Mutating a minibinder against a bacterial response regulator

The target, from a bacterial response regulator with CheY-like receiver and helix-turn-helix DNA-binding domains: MDAWHLIWHDLQNWLHRKRLFAMDLEAYRALHLVAERQQRSPGEVASQLFEQAAQEQDAQAWTLRCWEHLSPRQKQITAHICRGDSNRQMALQLNISQTTVKSHVEIILRKFGVGNRVALRVLLSPWDLSAYL

The starting binder, a 78-residue minibinder: DIKPKNESNPEIFREIVQIYREEFRRAKKEGDEEVIEEVRDFARFIRKLERKYLRKMDDPEVKELIKFIESFIEEVEQ

Co-folded model of the target and the binder:
């Protein structure tokens, strides 16, 4: 019996509660269609779908899919976020404005379905992004 | 394109706690109350995980992780 499997499951459930607040309009509409068809609340359906997607292999595939949808610049910015760099540090290092960095960060967070940089850093913590620094 | 890190479960968990510790310190400097509250909520959750699972493990690596976790919790609760 591997207690780490249970630990990761509980952590992923805790983190997934944050993702529900970053859901875009298309995902929101799809969730409501499923909930109406099943005669369940949207919250119940969302919780079930996140639990089903939280399996280790599904999480890796989902993360890679999100990563592949990033532009080359967004991959660089994501790597810097995961290193702990501030928007100011990224702007200086990448020779772009802080406003441009902030716009990319907002898009990156949306593409990964996370609400803030902390959640993004945690989601990507198992991955080596050093090639993009 | 990107590849997973080759780390043990206690090492991965330690890194996650360290991310929250770093974000707490940044948030304190910047006055970001929303992130401060999020980190404190994480600390309460981690304390539950520690009691539920980690303290029951007989593993030196986990014992060191518990010390690291408790140091984090103390920092964010003061």
């Amino acid at each position: 019996m591997d207690a780490w499997h249970l630990i990761w499951h509980d952590l992923q459930n805790w983190l997934h509660r944050k993702r529900l607040f970053a859901m875009d309009l298309e995902a929101y509409r799809a969730l409501h269609l499923v909930a109406e068809r099943q005669q369940r609340s949207p919250g119940e359906v969302a919780s079930q779908l996140f639990e089903q997607a939280a399996q280790e292999q599904d999480a890796q595939a989902w993360t890679l899919r999100c990563w592949e949808h990033l532009s080359p610049r967004q991959k660089q910015i994501t790597a810097h976020i995961c290193r702990g760099d501030s928007n100011r540090q990224m702007a200086l290092q990448l020779n772009i404005s802080q406003t441009t960095v902030k716009s990319h960060v907002e898009i990156i967070l949306r593409k990964f379905g996370v609400g803030n940089r902390v959640a993004l850093r945690v989601l990507l913590s198992p991955w080596d992004l050093s090639a993009y620094l | 394109d990107i590849k997973p890190k080759n780390e043990s479960n206690p090492e991965i968990f330690r890194e996650i706690v360290q991310i929250y510790r770093e974000e707490f310190r940044r948030a304190k400097k910047e006055g970001d109350e929303e992130v401060i509250e999020e980190v404190r909520d994480f600390a309460r959750f981690i304390r539950k995980l520690e009691r539920k699972y980690l303290r029951k493990m007989d593993d030196p690596e986990v014992k060191e992780l518990i010390k690291f976790i408790e140091s984090f919790i103390e920092e964010v609760e003061q």

The target site includes a helical face bearing Trp4, Ile7, Trp8, Asp10, Leu11 and Trp14, a patch around Arg117, Val118, Arg121 and Val122, and a loop from Pro126 to Tyr132. The binder meets it mainly with an N-terminal loop and its first two helices.

Every structure and every effect on binding here is computed, not measured. Each design mutates the parent sequence, meaning the best binder so far, and is compared with it.

Would ordering I2L + F42L + K52Y be expected to give me a better binder than I have now?

Result: No, a worse binder is predicted, and the parent sequence stays. In the binder's loop, Leu2 keeps most of Ile2's hydrophobic contacts but loses the target's Tyr132. In the second helix, Leu42 still meets the target's Trp14, while Tyr52 gives up Lys52's salt bridge to the target's Asp10 and finds no lasting partner. Either loss could matter, but the mutations are not tested separately.

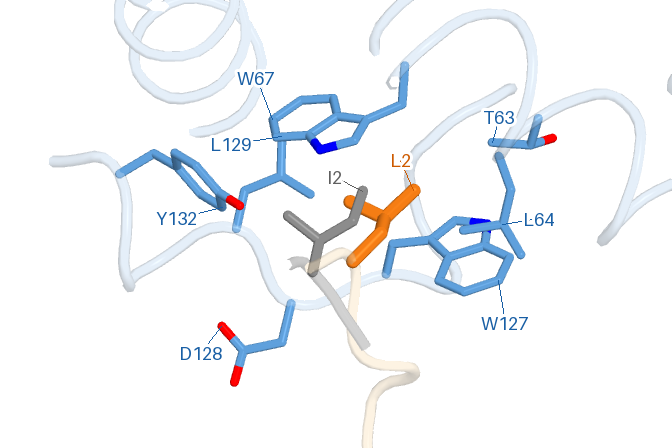
I2L beside target residues including Leu64, Trp67, Trp127 and Tyr132, with the old side chain gray, the new one orange and the target's residues blue. Only one of the repeated predictions is pictured each time, with dashes for its possible hydrogen bonds; the text follows the consensus of the predictions, so the two can differ.

How would you characterise the impact of K5F on the bound state?

Result: The bound state is predicted to be greatly destabilised, so K5F is dropped. The binder's loop residue Lys5 hydrogen-bonds to the target backbone at Ser125 and Pro126 and lies along Pro126, Trp127 and Asp128. A rigid, uncharged ring may fit this stretch poorly, but the variant cannot be placed reliably on the target, so its contacts are unknown.

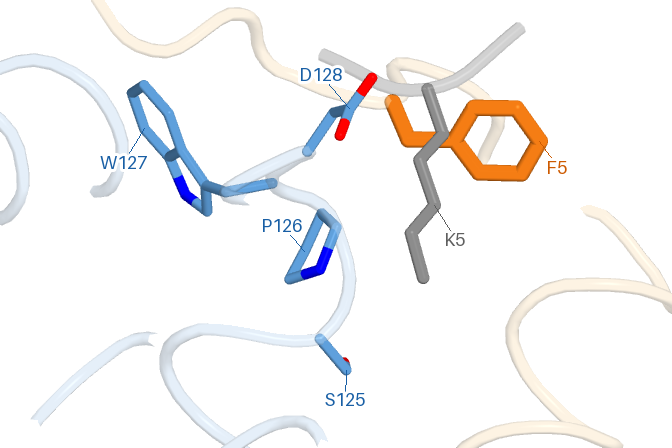
K5F with the target's Ser125, Pro126, Trp127 and Asp128.

What does Y20R + R26K + V62Y do to affinity for the target?

Result: It sharply reduces predicted affinity and is not kept. In the binder's first helix, Tyr20 rests against the target's Trp14, Val118 and Val122, and Arg26 sits near the target's like-charged Arg117. Val62, in the third helix, only grazes the target's Trp4. Putting a charge in Tyr20's hydrophobic setting is a plausible cause, though with combined mutations and no trustworthy model of the complex, that remains a guess.

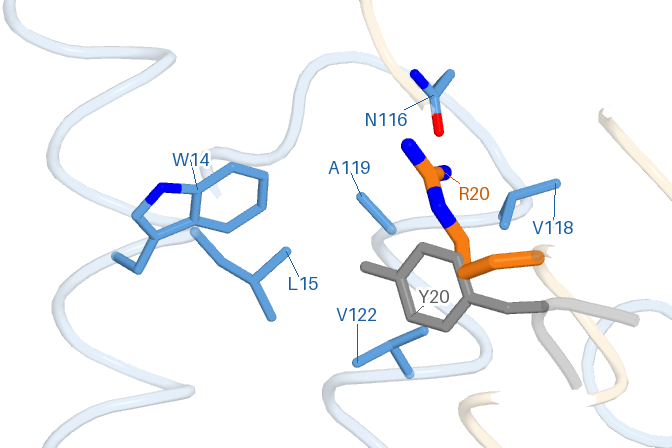
Y20R with target residues including Trp14, Leu15, Val118 and Val122.

Which better describes the K5N variant: a stronger binder than the parent sequence, or a weaker one?

Result: A weaker one, by prediction, so Lys5 stays. Asn5 preserves the hydrogen bonds to the target backbone but no longer reaches the target's Asp128. Further off, the binder's Glu23 loses its salt bridge to the target's Arg117. Together with K5F, this suggests that a long, flexible, positive side chain suits the position beside Asp128.

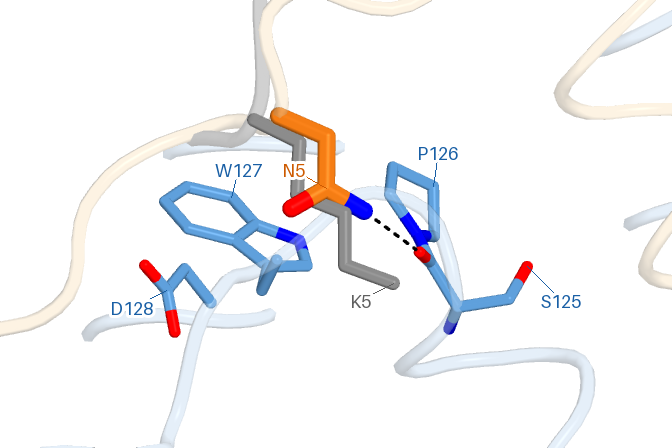
K5N with the target's loop from Ser125 to Asp128.

Is the Y53M variant a stronger binder than the parent sequence?

Result: Yes, it is predicted to be stronger, and it becomes the parent sequence. Tyr53, in the binder's second helix, touches the target's Leu6, Ile7 and Asp10 and hydrogen-bonds to Asp10. Met53 keeps only Ile7. Contacts shift elsewhere, with the binder's Phe13 gaining the target's Leu11 and Glu23 settling against the target's Arg121, while some contacts with the target's Trp4 and Trp8 fade. The slimmer, flexible side chain may let the helices seat better.

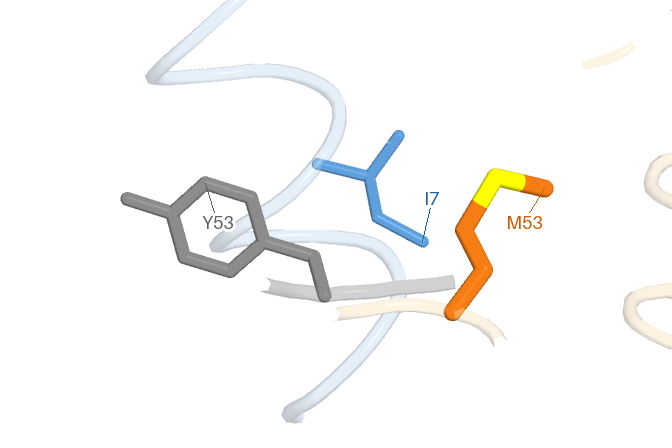
Y53M with the target's Ile7, the old binder laid onto the new pose.

Would ordering F45M give me a better binder?

Result: No, an equivalent binder is expected, so Phe45 stays. This residue in the binder's second helix lies against the target's Asp10, Leu11 and Trp14. Methionine lets go of Asp10 but holds the hydrophobic pair, which suggests that an aromatic ring is not essential here.

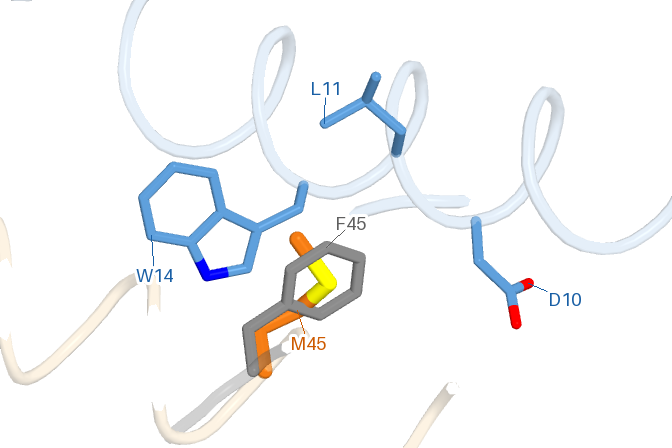
F45M with the target's Asp10, Leu11 and Trp14.

What is the impact of E23D on the bound state?

Result: The modelled bound state is strongly destabilised, and the mutation is discarded. Glu23, in the binder's first helix, nestles among the target's Arg117, Val118 and Arg121 and forms salt bridges with both arginines. Aspartate keeps Val118 and the bridge to Arg121 but loses Arg117. It has the same charge and is one methylene shorter, so reach appears to matter.

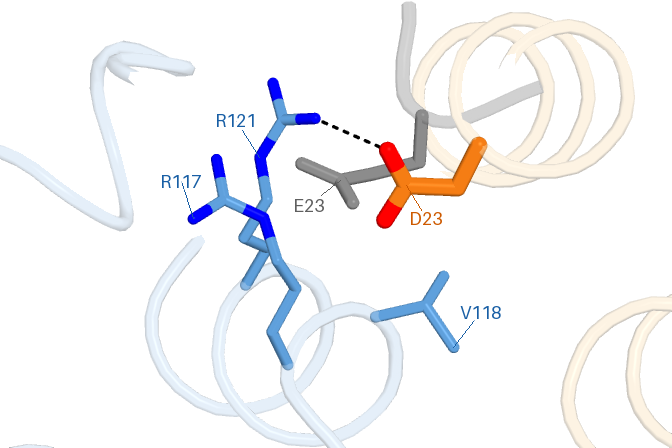
E23D with the target's Arg117, Val118 and Arg121.

What does E23A do to affinity for the target?

Result: It greatly reduces predicted affinity, so the parent sequence stands. The binder's Ala23 still touches the target's Val118, but a methyl group cannot pair with the target's Arg117 or Arg121. The missing salt bridges probably explain the loss.

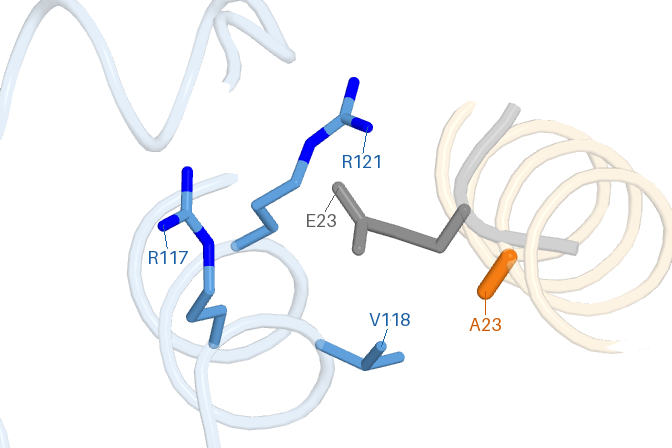
E23A beside the target's Arg117, Val118 and Arg121.

Is P10A + F13L + I19V better described as stronger or weaker than the parent sequence?

Result: Weaker, according to the prediction, and it is not carried forward. All three mutations shrink side chains in the binder's first helix. Ala10 and Leu13 still meet the target's Trp4, but Leu13 misses the target's Leu11, which Phe13 reaches. Val19 keeps the target's Arg121 and loses Ile19's contact with Val122. Thinner hydrophobic packing is a likely reason, though no single mutation can be blamed.

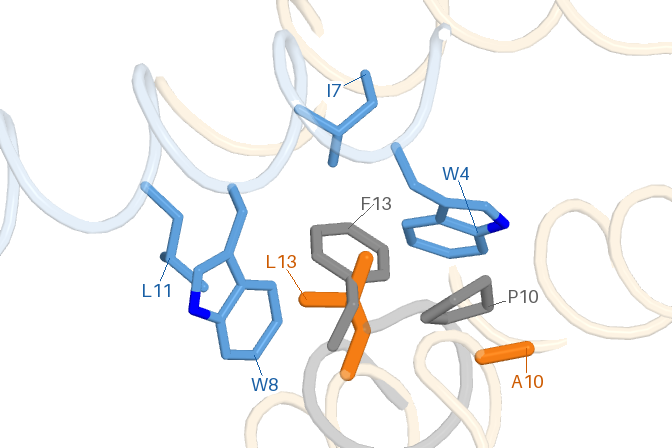
F13L and P10A with the target's Trp4, Ile7, Trp8 and Leu11.

Is the F45L variant a stronger binder than the parent sequence?

Result: No, it is predicted to be equivalent, and Phe45 is retained. Like methionine, the binder's Leu45 covers the target's Leu11 and Trp14 without touching Asp10. A sizeable hydrophobic side chain seems to be enough.

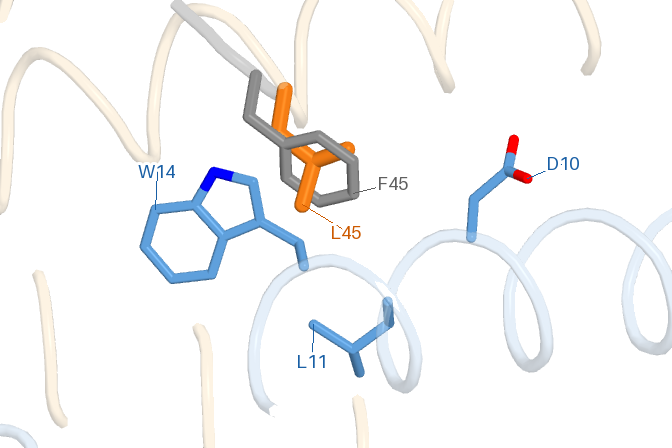
F45L with the target's Asp10, Leu11 and Trp14.

Would ordering E23G give me a better binder?

Result: No, a far worse binder is predicted, so Glu23 remains. The binder's Gly23 loses the target's Arg117 and Arg121 and hardly reaches Val118. Glycine can also loosen a helix, but aspartate and alanine fare badly too, so the simpler inference is that only glutamate among these spans both arginines.

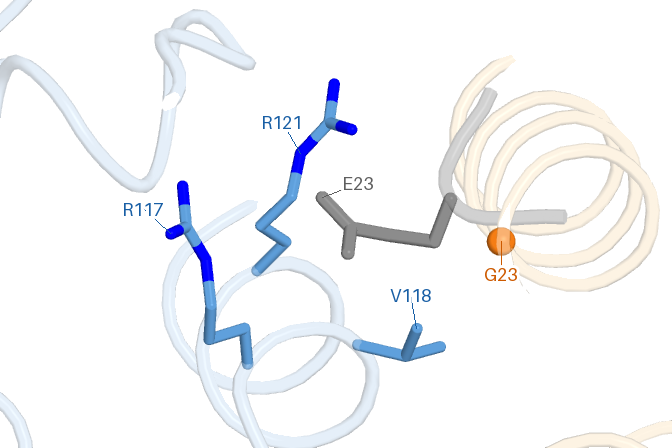
E23G with the target's Arg117, Val118 and Arg121.

How does K3Q affect the bound state?

Result: The computed bound state is about as stable as before, and Lys3 stays. This binder loop residue meets the target's Asp128 through a hydrogen bond between backbones. Glutamine makes the same bond, which probably explains why removing the charge matters little.

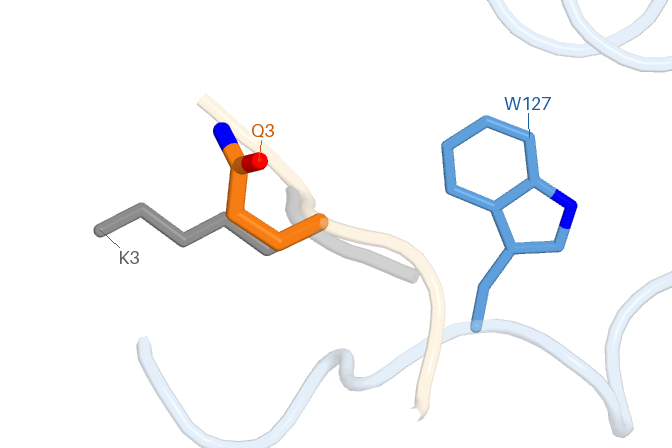
K3Q with the target's Trp127.

What does D1R do to affinity for the target?

Result: It leaves predicted affinity about the same and is not adopted. In the current parent sequence, the binder's first residue holds the target's Tyr132 by a backbone hydrogen bond. That bond survives the charge reversal, so the side chain seems to contribute little.

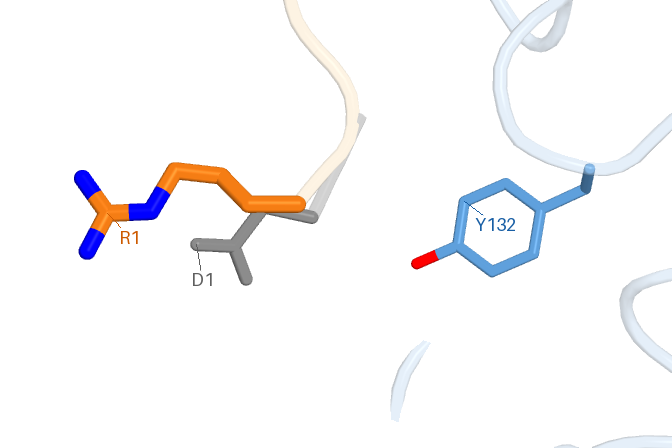
D1R with the target's Tyr132.

Which better describes the E38Y variant, a stronger binder or a weaker one?

Result: A stronger binder is predicted, and it becomes the parent sequence. Glu38, in the binder's second helix, forms a salt bridge with the target's Lys18. Tyrosine trades this for packing against the target's Asn116 and Val118, and the binder's Phe42 gains the target's Leu11. Covering that surface with a broad ring appears to be worth more than the charge pair.

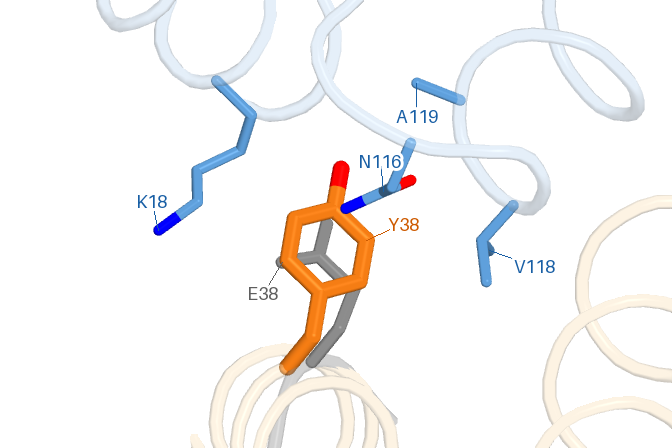
E38Y with the target's Lys18, Asn116, Val118 and Ala119.

Is the D1S + I12Q + V35I variant a stronger binder than the parent sequence?

Result: Yes, stronger by prediction, and all three mutations are carried forward. The binder's Ser1 keeps the backbone bond to the target's Tyr132, and Gln12, in the first helix, lies on the target's Trp8 as Ile12 does. In the second helix, Val35 only brushes the target's Val118, whereas the larger Ile35 packs against both Val118 and Asn116. That is the clearest new contact, but the gain can be credited only to the combination.

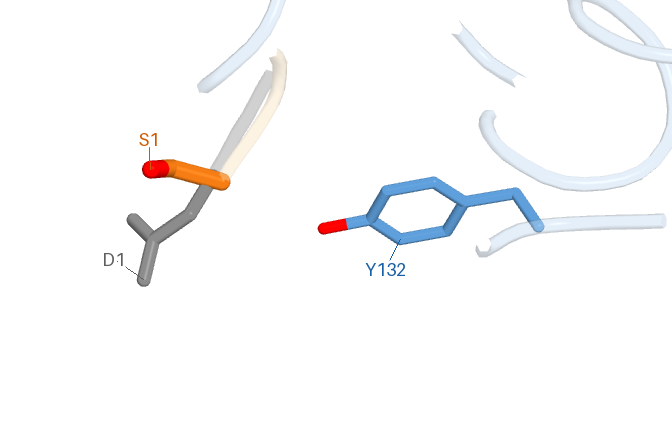
D1S with the target's Tyr132.

Would ordering E30V give me a better binder than I have now?

Result: No, an equivalent binder is expected, so Glu30 stays. This residue in the binder's first helix scarcely reaches the target's Ser86, and valine makes no stable contact at all. The binder's Arg26 also leaves Ser86, suggesting that this edge of the interface contributes little.

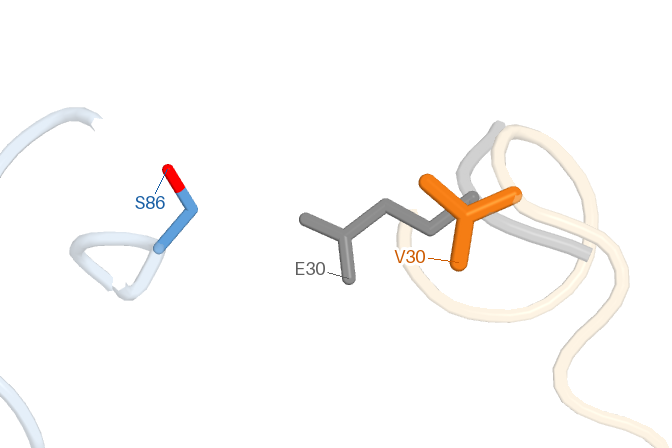
E30V with the target's Ser86.

The best design overall carries D1S + I12Q + V35I + E38Y + Y53M. It is predicted to bind far better than the starting binder, with a confidently modelled interface.

Its sequence: SIKPKNESNPEQFREIVQIYREEFRRAKKEGDEEIIEYVRDFARFIRKLERKMLRKMDDPEVKELIKFIESFIEEVEQ

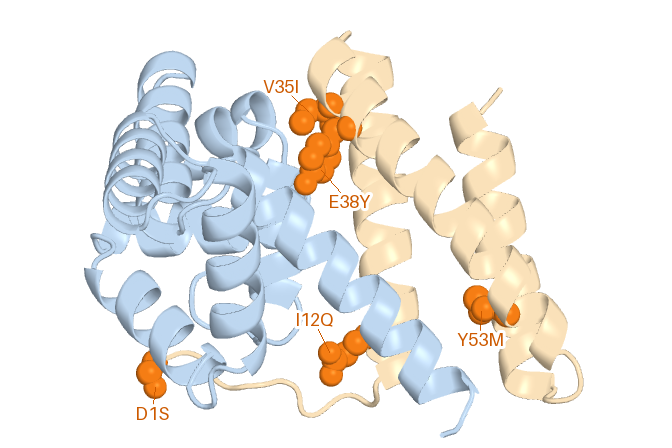
The whole final complex, with the target pale blue, the binder pale orange and the side chains that differ from the start as orange spheres.

For this target, the predictions favor glutamate at binder position 23, long enough to pair with the target's Arg117 and Arg121, and lysine at position 5, along the target's Ser125 to Asp128. They favor tyrosine at 38 over the target's Asn116 and Val118, methionine at 53 against its Ile7, and a hydrophobic residue at 45 over its Leu11 and Trp14, where phenylalanine, methionine and leucine all serve. Support for the binder's Ile2, Phe13, Ile19, Tyr20, Ile35 and Lys52 is less certain because it comes from combined mutations. Binder positions 1 and 3, which bond through the backbone, and the peripheral position 30 tolerate the changes tried. The predictions argue against shortening Glu23, against replacing Lys5 with a ring or a short amide and, more tentatively, against shrinking or charging the hydrophobic face of the binder's first helix.